The target was the bacterial translesion error-prone DNA polymerase V autoproteolytic subunit.

Target sequence: MKEDNHTRVNAIWGFEARTSLEVPLFTAGISAGFPSPADDFIDARLDLNEFLIAHPAATFFVRVEGTSMIEAGIHPGDILIVDRALEAKPGSIVIAVIDGEFTVKRFHCAGGRRLLLAENPRFSPIEITEGMNAEVWGVVSYVIHRV

Starting minibinder sequence: EEEIEVTRKELVELLKGQQPVIALPFAETLLRAVRRRGHHHHHHRRDVEFLEKLAEAIESGELDAFAKNFEDDGDTVRVPRRLVEQARRVFPRR

Here is the predicted structure of the unmutated complex.
Amino acid sequence: MKEDNHTRVNAIWGFEARTSLEVPLFTAGISAGFPSPADDFIDARLDLNEFLIAHPAATFFVRVEGTSMIEAGIHPGDILIVDRALEAKPGSIVIAVIDGEFTVKRFHCAGGRRLLLAENPRFSPIEITEGMNAEVWGVVSYVIHRV
Amino acid sequence: EEEIEVTRKELVELLKGQQPVIALPFAETLLRAVRRRGHHHHHHRRDVEFLEKLAEAIESGELDAFAKNFEDDGDTVRVPRRLVEQARRVFPRR
Repeated sequence: MKEDNHTRVNAIWGFEARTSLEVPLFTAGISAGFPSPADDFIDARLDLNEFLIAHPAATFFVRVEGTSMIEAGIHPGDILIVDRALEAKPGSIVIAVIDGEFTVKRFHCAGGRRLLLAENPRFSPIEITEGMNAEVWGVVSYVIHRV
Repeated sequence: EEEIEVTRKELVELLKGQQPVIALPFAETLLRAVRRRGHHHHHHRRDVEFLEKLAEAIESGELDAFAKNFEDDGDTVRVPRRLVEQARRVFPRR
């Protein structure tokens, strides 16, 4: 039986900080009604690596395919930021390894049972038990979606 | 489940250059699969021993050194085709 449209990983990268790029972060201020040059509005600089990456040594990026997680805001072609230092909590979106395949699931705990769910009711939950080939690999902290 | 023979060199090269946390789940899944099916194959013990050493080399961070043992190796390991194709999809080529 083929399970089309499961959201699965089709590329994995580790984090490497080769460049530092800070972009202006504008804040609302009293000059909103009579704007000055852009520098008058710049309150801080944003380093995306610093903003997005809480644990550099434990952070990975994955590209995904499939549609089973669309209702969680994850679309085919998205890049997910995955942090392996975070503990999965009920409701976390995780990367799970199921029978050797890296997949995207919602993590849930109920009555001492740990479950991996698609964001699609047509897919059955997968229970994480001793002896199953299923485990949480890392927690998704951000989705990068190109518009 | 359909199996294929892959050279030990090709399998090691597929995983070489990956961080252990990425490569190890795949190697362990291969090992488990071969252990379940291997008792009726002539090369079962040989394949299990190779995959055990592969997983150990990945876990210890010594896969590059381990790979040198197979630069000209034509020996094969019989593994599930599905798992090899899955790894080829996920692990980028250089």

All structures and binding effects described here were computed, and experiments might tell a different story.

Round 1 made the mutation R89Q in a binder loop, where the arginine formed a salt bridge with target E101. Predicted affinity decreased, and the starting design remained the template, the best design so far and the basis for the next round. The variant could not be placed reliably on the target. Losing the positive charge may have mattered in this template, but there were no dependable new contacts to support that idea.

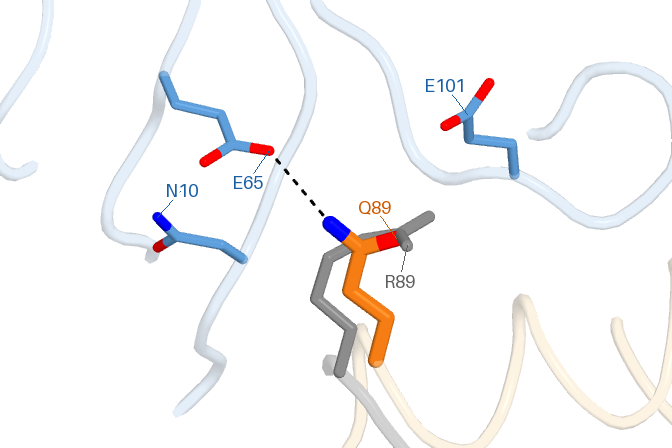
Binder mutation R89Q is shown with target N10, E65 and E101, with the old side chain in gray, the new one in orange and target residues in blue. Each close-up shows one of several predicted models, with close polar atoms joined by dashes; some don't hold up in repeat predictions, and the text doesn't count them.

Round 2 combined R32Q, L83T, Q86M and R89L. In binder helix 2, R32 hydrogen-bonded to target N133. In helix 5, L83 grazed target D99 and Q86 rested against target E101, the partner of binder R89. The variant was a poorer predicted binder and was dropped. Its binding mode was uncertain, although removing two arginines plausibly made it a worse match for an acidic surface.

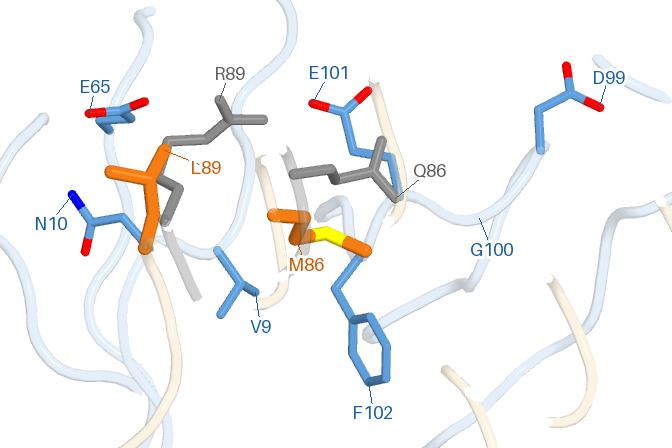
Binder mutations Q86M and R89L are shown with target V9, N10, E65 and D99 through F102.

Round 3 introduced P25Q, R32E, L83K and R89K. The proline, in helix 2, lay against target V97, while the other three residues met target N133, D99 and E101, respectively. Together the mutations were predicted to destabilize the complex, and the template stood. No trustworthy arrangement of the two chains emerged, so the loss could not be traced to any one change.

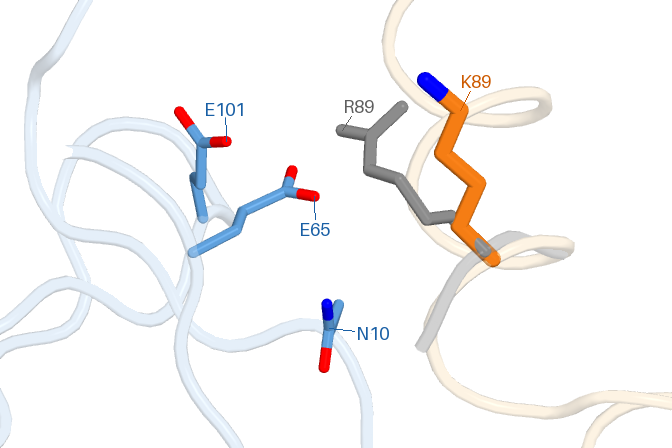
Binder mutation R89K is overlaid on the template's pose beside target N10, E65 and E101.

Round 4 tested V21I, I22L, L83M and R89K. In helix 2, V21 touched target F60 and R84 and made a backbone hydrogen bond to target W137, while I22 nestled against target I12, F60 and W137. Binder L83 and R89 faced target D99 and E101. Predicted affinity fell, and the set was discarded. The new contacts were unresolved. Each mutation preserved its residue's chemical class, which suggested that side-chain shape mattered at one or more of these sites.

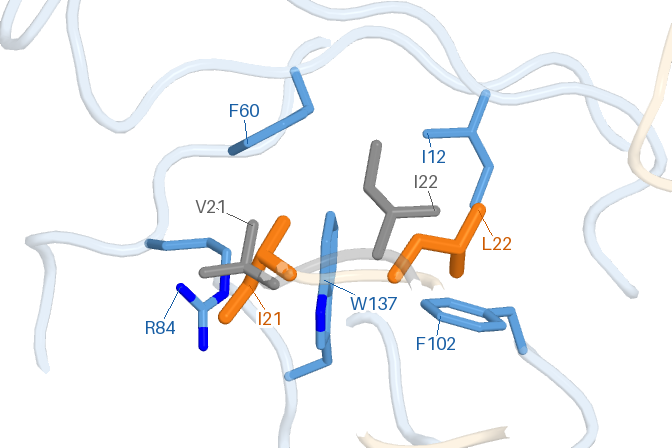
Binder mutations V21I and I22L are overlaid on the template's pose with target I12, F60, R84, F102 and W137.

Round 5 paired Q19F with P25W, replacing a loop glutamine that leaned on target F60 and the proline beside target V97. The result was a poorer predicted binder, and neither mutation was kept. The variant had no well-defined position on the target. The aromatic rings may have been too bulky, even next to hydrophobic partners.

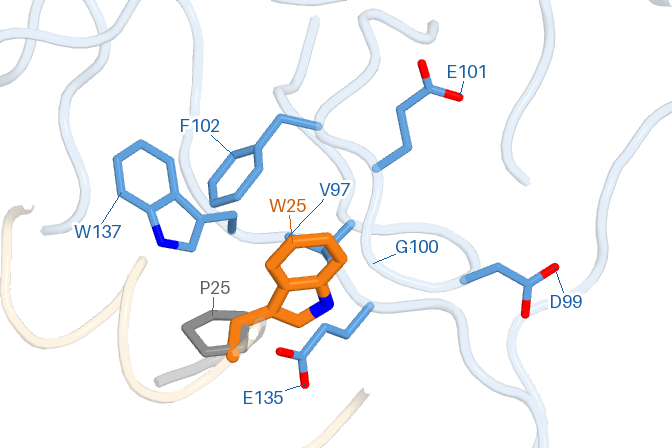
Binder mutation P25W is overlaid on the template's pose near target V97, F102, E135 and W137.

Round 6 made R82W and Q86L in helix 5, where R82 brushed target D99 and Q86 contacted target E101. Predicted affinity decreased, leaving the template unchanged. Although the complex could not be modelled with confidence, one reasonable inference was that hydrophobic side chains made poor neighbors for these two carboxylates.

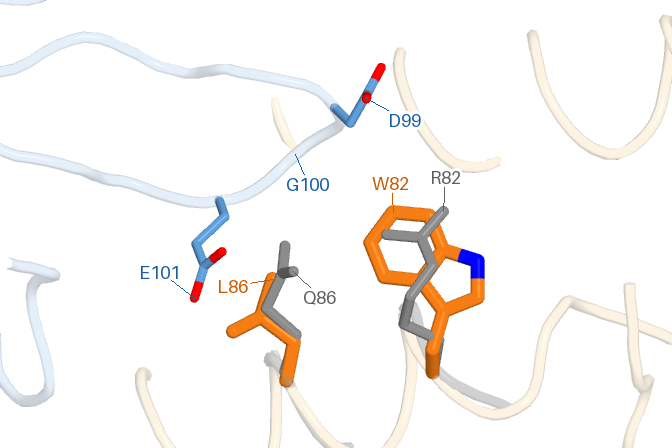
Binder mutations R82W and Q86L are overlaid on the template's pose with target D99, G100 and E101.

In round 7, Q19E and P25K replaced the binder residues touching target F60 and V97. The pair was predicted to destabilize the complex and was set aside. No reliable contacts could be assigned. Placing charges against nonpolar groups may have cost hydration without supplying a compensating interaction.

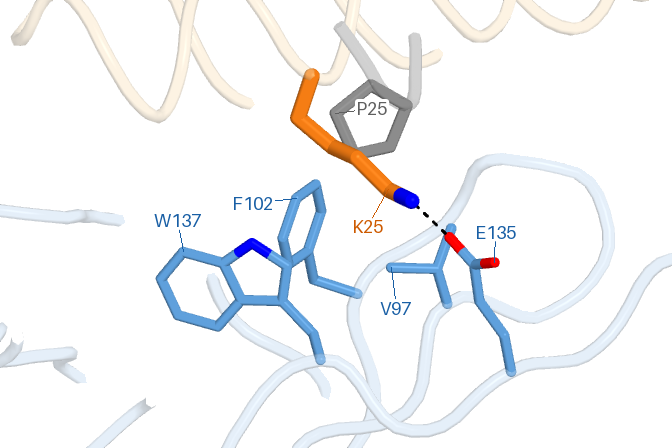
Binder mutation P25K is shown with target V97, F102, E135 and W137.

Round 8 made the single mutation I22R, at the binder residue lying against target I12, F60 and W137. Predicted affinity dropped, so the isoleucine stayed. Where the variant would sit was unclear, but a long, charged side chain probably suited this hydrophobic patch less well than a compact, nonpolar one.

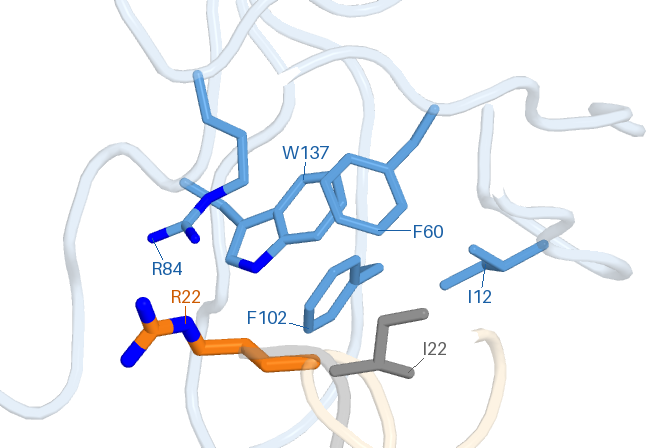
Binder mutation I22R is shown with target I12, F60, R84, F102 and W137.

Round 9 combined P25W, L83H, Q86H and R89L. In the template, P25 contacted target V97, L83 lightly touched target D99, and Q86 and R89 both met target E101. This variant was a poorer predicted binder and was not retained. Its placement was too uncertain to explain the result. Every replacement of P25 had accompanied a loss, though always alongside other mutations.

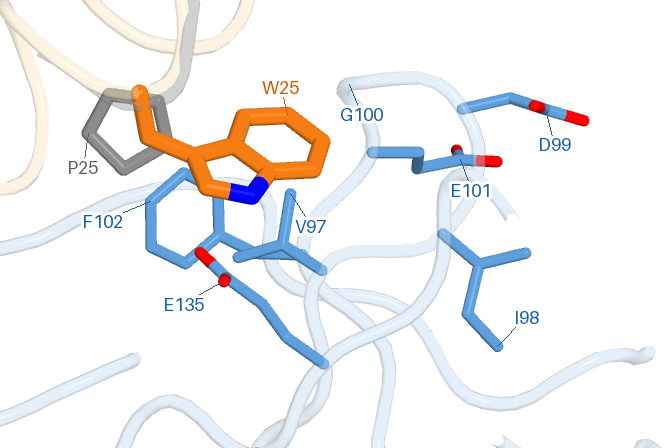
Binder mutation P25W is overlaid on the template's pose with target V97 through F102 and E135.

Round 10 changed two loop residues through Q19K and R89A. The glutamine had rested on target F60, and the arginine had paired with target E101. Predicted affinity decreased, and the starting design remained the template. Without a credible model of the complex, the effect of adding one charge could not be separated from that of removing the other.

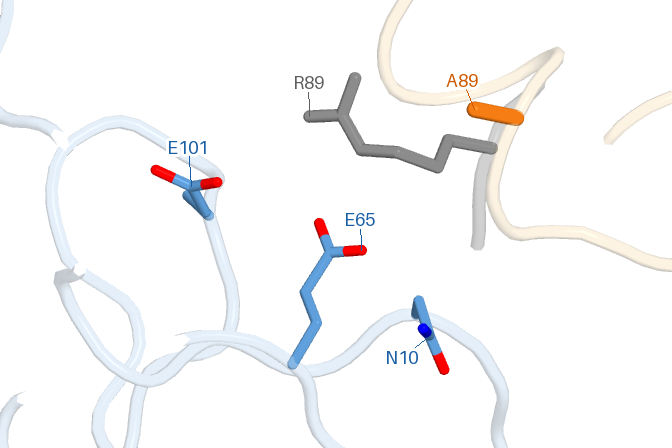
Binder mutation R89A is overlaid on the template's pose beside target N10, E65 and E101.

Round 11 introduced V21P and E28R in helix 2. V21 contacted target F60 and R84 and hydrogen-bonded through its backbone to target W137, whereas E28 had no persistent partner on the target. The mutations were predicted to stabilize the complex, and the variant became the template. P21 kept the valine's contacts and R28 made no lasting ones, so the contacts did not explain the gain. Reversing the charge at position 28 might have improved longer-range attraction to the acidic site, but that change was not tested alone.

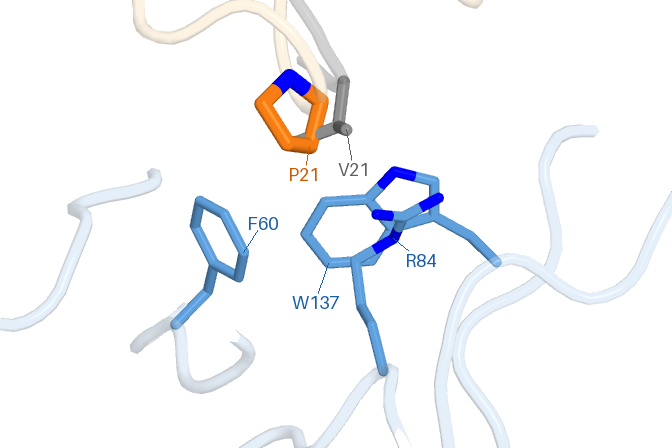
Binder mutation V21P is shown with target F60, R84 and W137.

Round 12 made P21V, I22V, F26R and R32G, all in helix 2. In the template, P21 met target F60, R84 and W137, and I22 lay against target I12 and F60. Binder F26 had no consistent target contact, and R32 both touched and hydrogen-bonded to target N133. Predicted affinity increased greatly, and all four mutations were carried forward.

The binder shifted on the target. The restored V21 kept that position's contacts and also packed against target W137, while V22 moved onto target F102. R26 hydrogen-bonded to the backbone of target G100, and G32 only skimmed target N133. Elsewhere, binder R28 gained a salt bridge with target E135, and binder T29 settled against target D99. Binder Q19 left target F60 for a hydrogen bond to the backbone of target I12, and binder R82 lost a hydrogen bond to the backbone of target D99. Smaller side chains at positions 22 and 32 may have let the helix seat differently, but no single mutation could be credited.

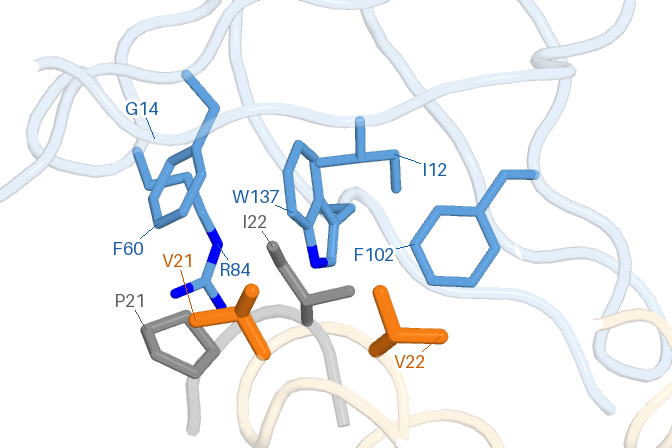
Binder mutations P21V and I22V are shown with target I12, G14, F60, R84, F102 and W137.

Round 13 paired R36E with R93Y. In helix 2, R36 lay against target G131 and hydrogen-bonded to its backbone and to target N133. The loop residue R93 made a backbone hydrogen bond to target W13. The variant was a poorer predicted binder, and the template was retained. E36 had no sustained contact with the target, while Y93 packed against target W13. Binder Q86 gained a hydrogen bond to the backbone of target D99, but binder Q19 and R26 lost their bonds to the target backbone, and binder T29 stopped packing against target N133. The charge reversal may have loosened helix 2, although the tyrosine could also have contributed.

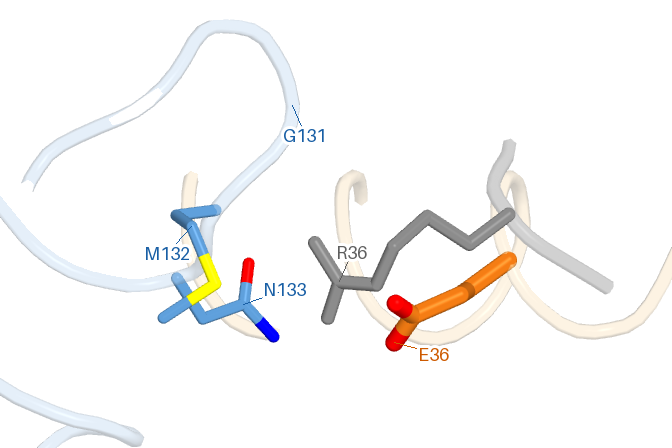
Binder mutation R36E is shown with target G131, M132 and N133.

Round 14 tested Q86T in helix 5, where the glutamine rested against target G100 and E101. Predicted affinity increased, and the mutation entered the template. T86 kept both contacts, binder R26 now packed against target G100, and the salt bridge between binder R89 and target E101 disappeared. The shorter side chain probably allowed a closer fit around this target loop, and the salt bridge appeared dispensable in this setting.

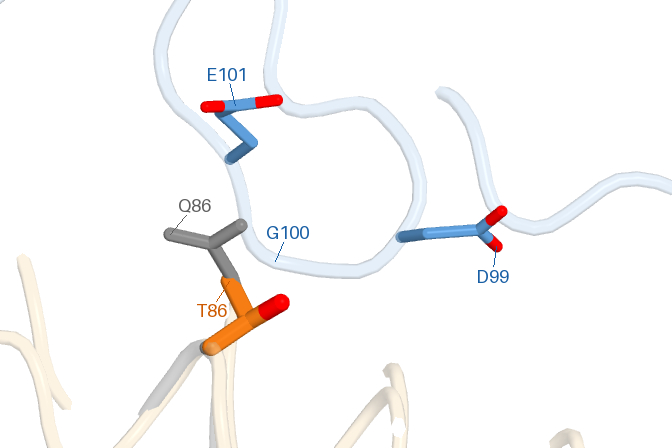
Binder mutation Q86T is shown with target D99, G100 and E101.

Round 15 made T86K, replacing the threonine that touched target G100 and E101. The change was predicted to destabilize the complex, so threonine stayed. K86 contacted target D99 and formed a salt bridge with target E101, and binder R89 regained its own bridge to that glutamate. These ion pairs may not have repaid the cost of desolvating the charges and ordering a flexible lysine, or of losing the threonine's fit against target G100.

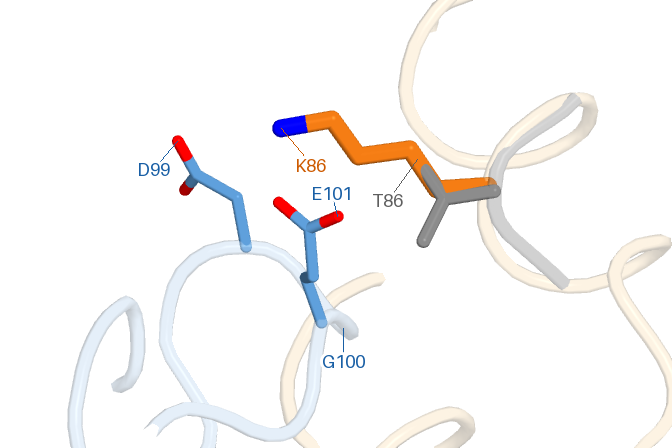
Binder mutation T86K is shown with target D99, G100 and E101.

The best design overall came from round 14 and differed from the start by I22V, F26R, E28R, R32G and Q86T. It was a far better predicted binder than the starting design, with a confidently modelled interface.

Final sequence: EEEIEVTRKELVELLKGQQPVVALPRARTLLGAVRRRGHHHHHHRRDVEFLEKLAEAIESGELDAFAKNFEDDGDTVRVPRRLVETARRVFPRR

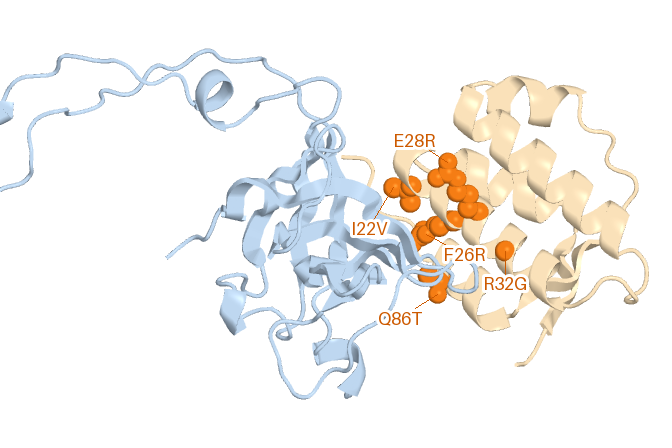
The whole final complex is shown with the target in pale blue, the binder in pale orange and the side chains that differ from the start as orange spheres.

The predictions favored a binder whose helix 2 presented compact, nonpolar side chains to the target's strands, with V21 against target F60 and W137, V22 against target F102 and P25 against target V97. Around these they favored polar and basic residues: Q19 and R26 bonding to the backbone of target I12 and G100, respectively, R28 pairing with target E135, R36 bonding to target N133, and T29 fitting against target D99, G100 and N133. On helix 5, the small, polar T86 was preferred to glutamine or lysine beside target G100 and E101, while R82 and L83 met target D99. Binder F91, which was never varied, added aromatic packing against target V9, N10, I12 and F102.

The predictions disfavored arginine at binder position 22 and lysine at position 86. With less certainty, because the mutations came in groups, they also disfavored bulky or charged replacements at positions 19 and 25, an acid at position 36, and hydrophobic replacements at positions 82 and 86. Overall they favored positive charge near the target's acidic residues, provided that an extra salt bridge did not come at the expense of a close fit.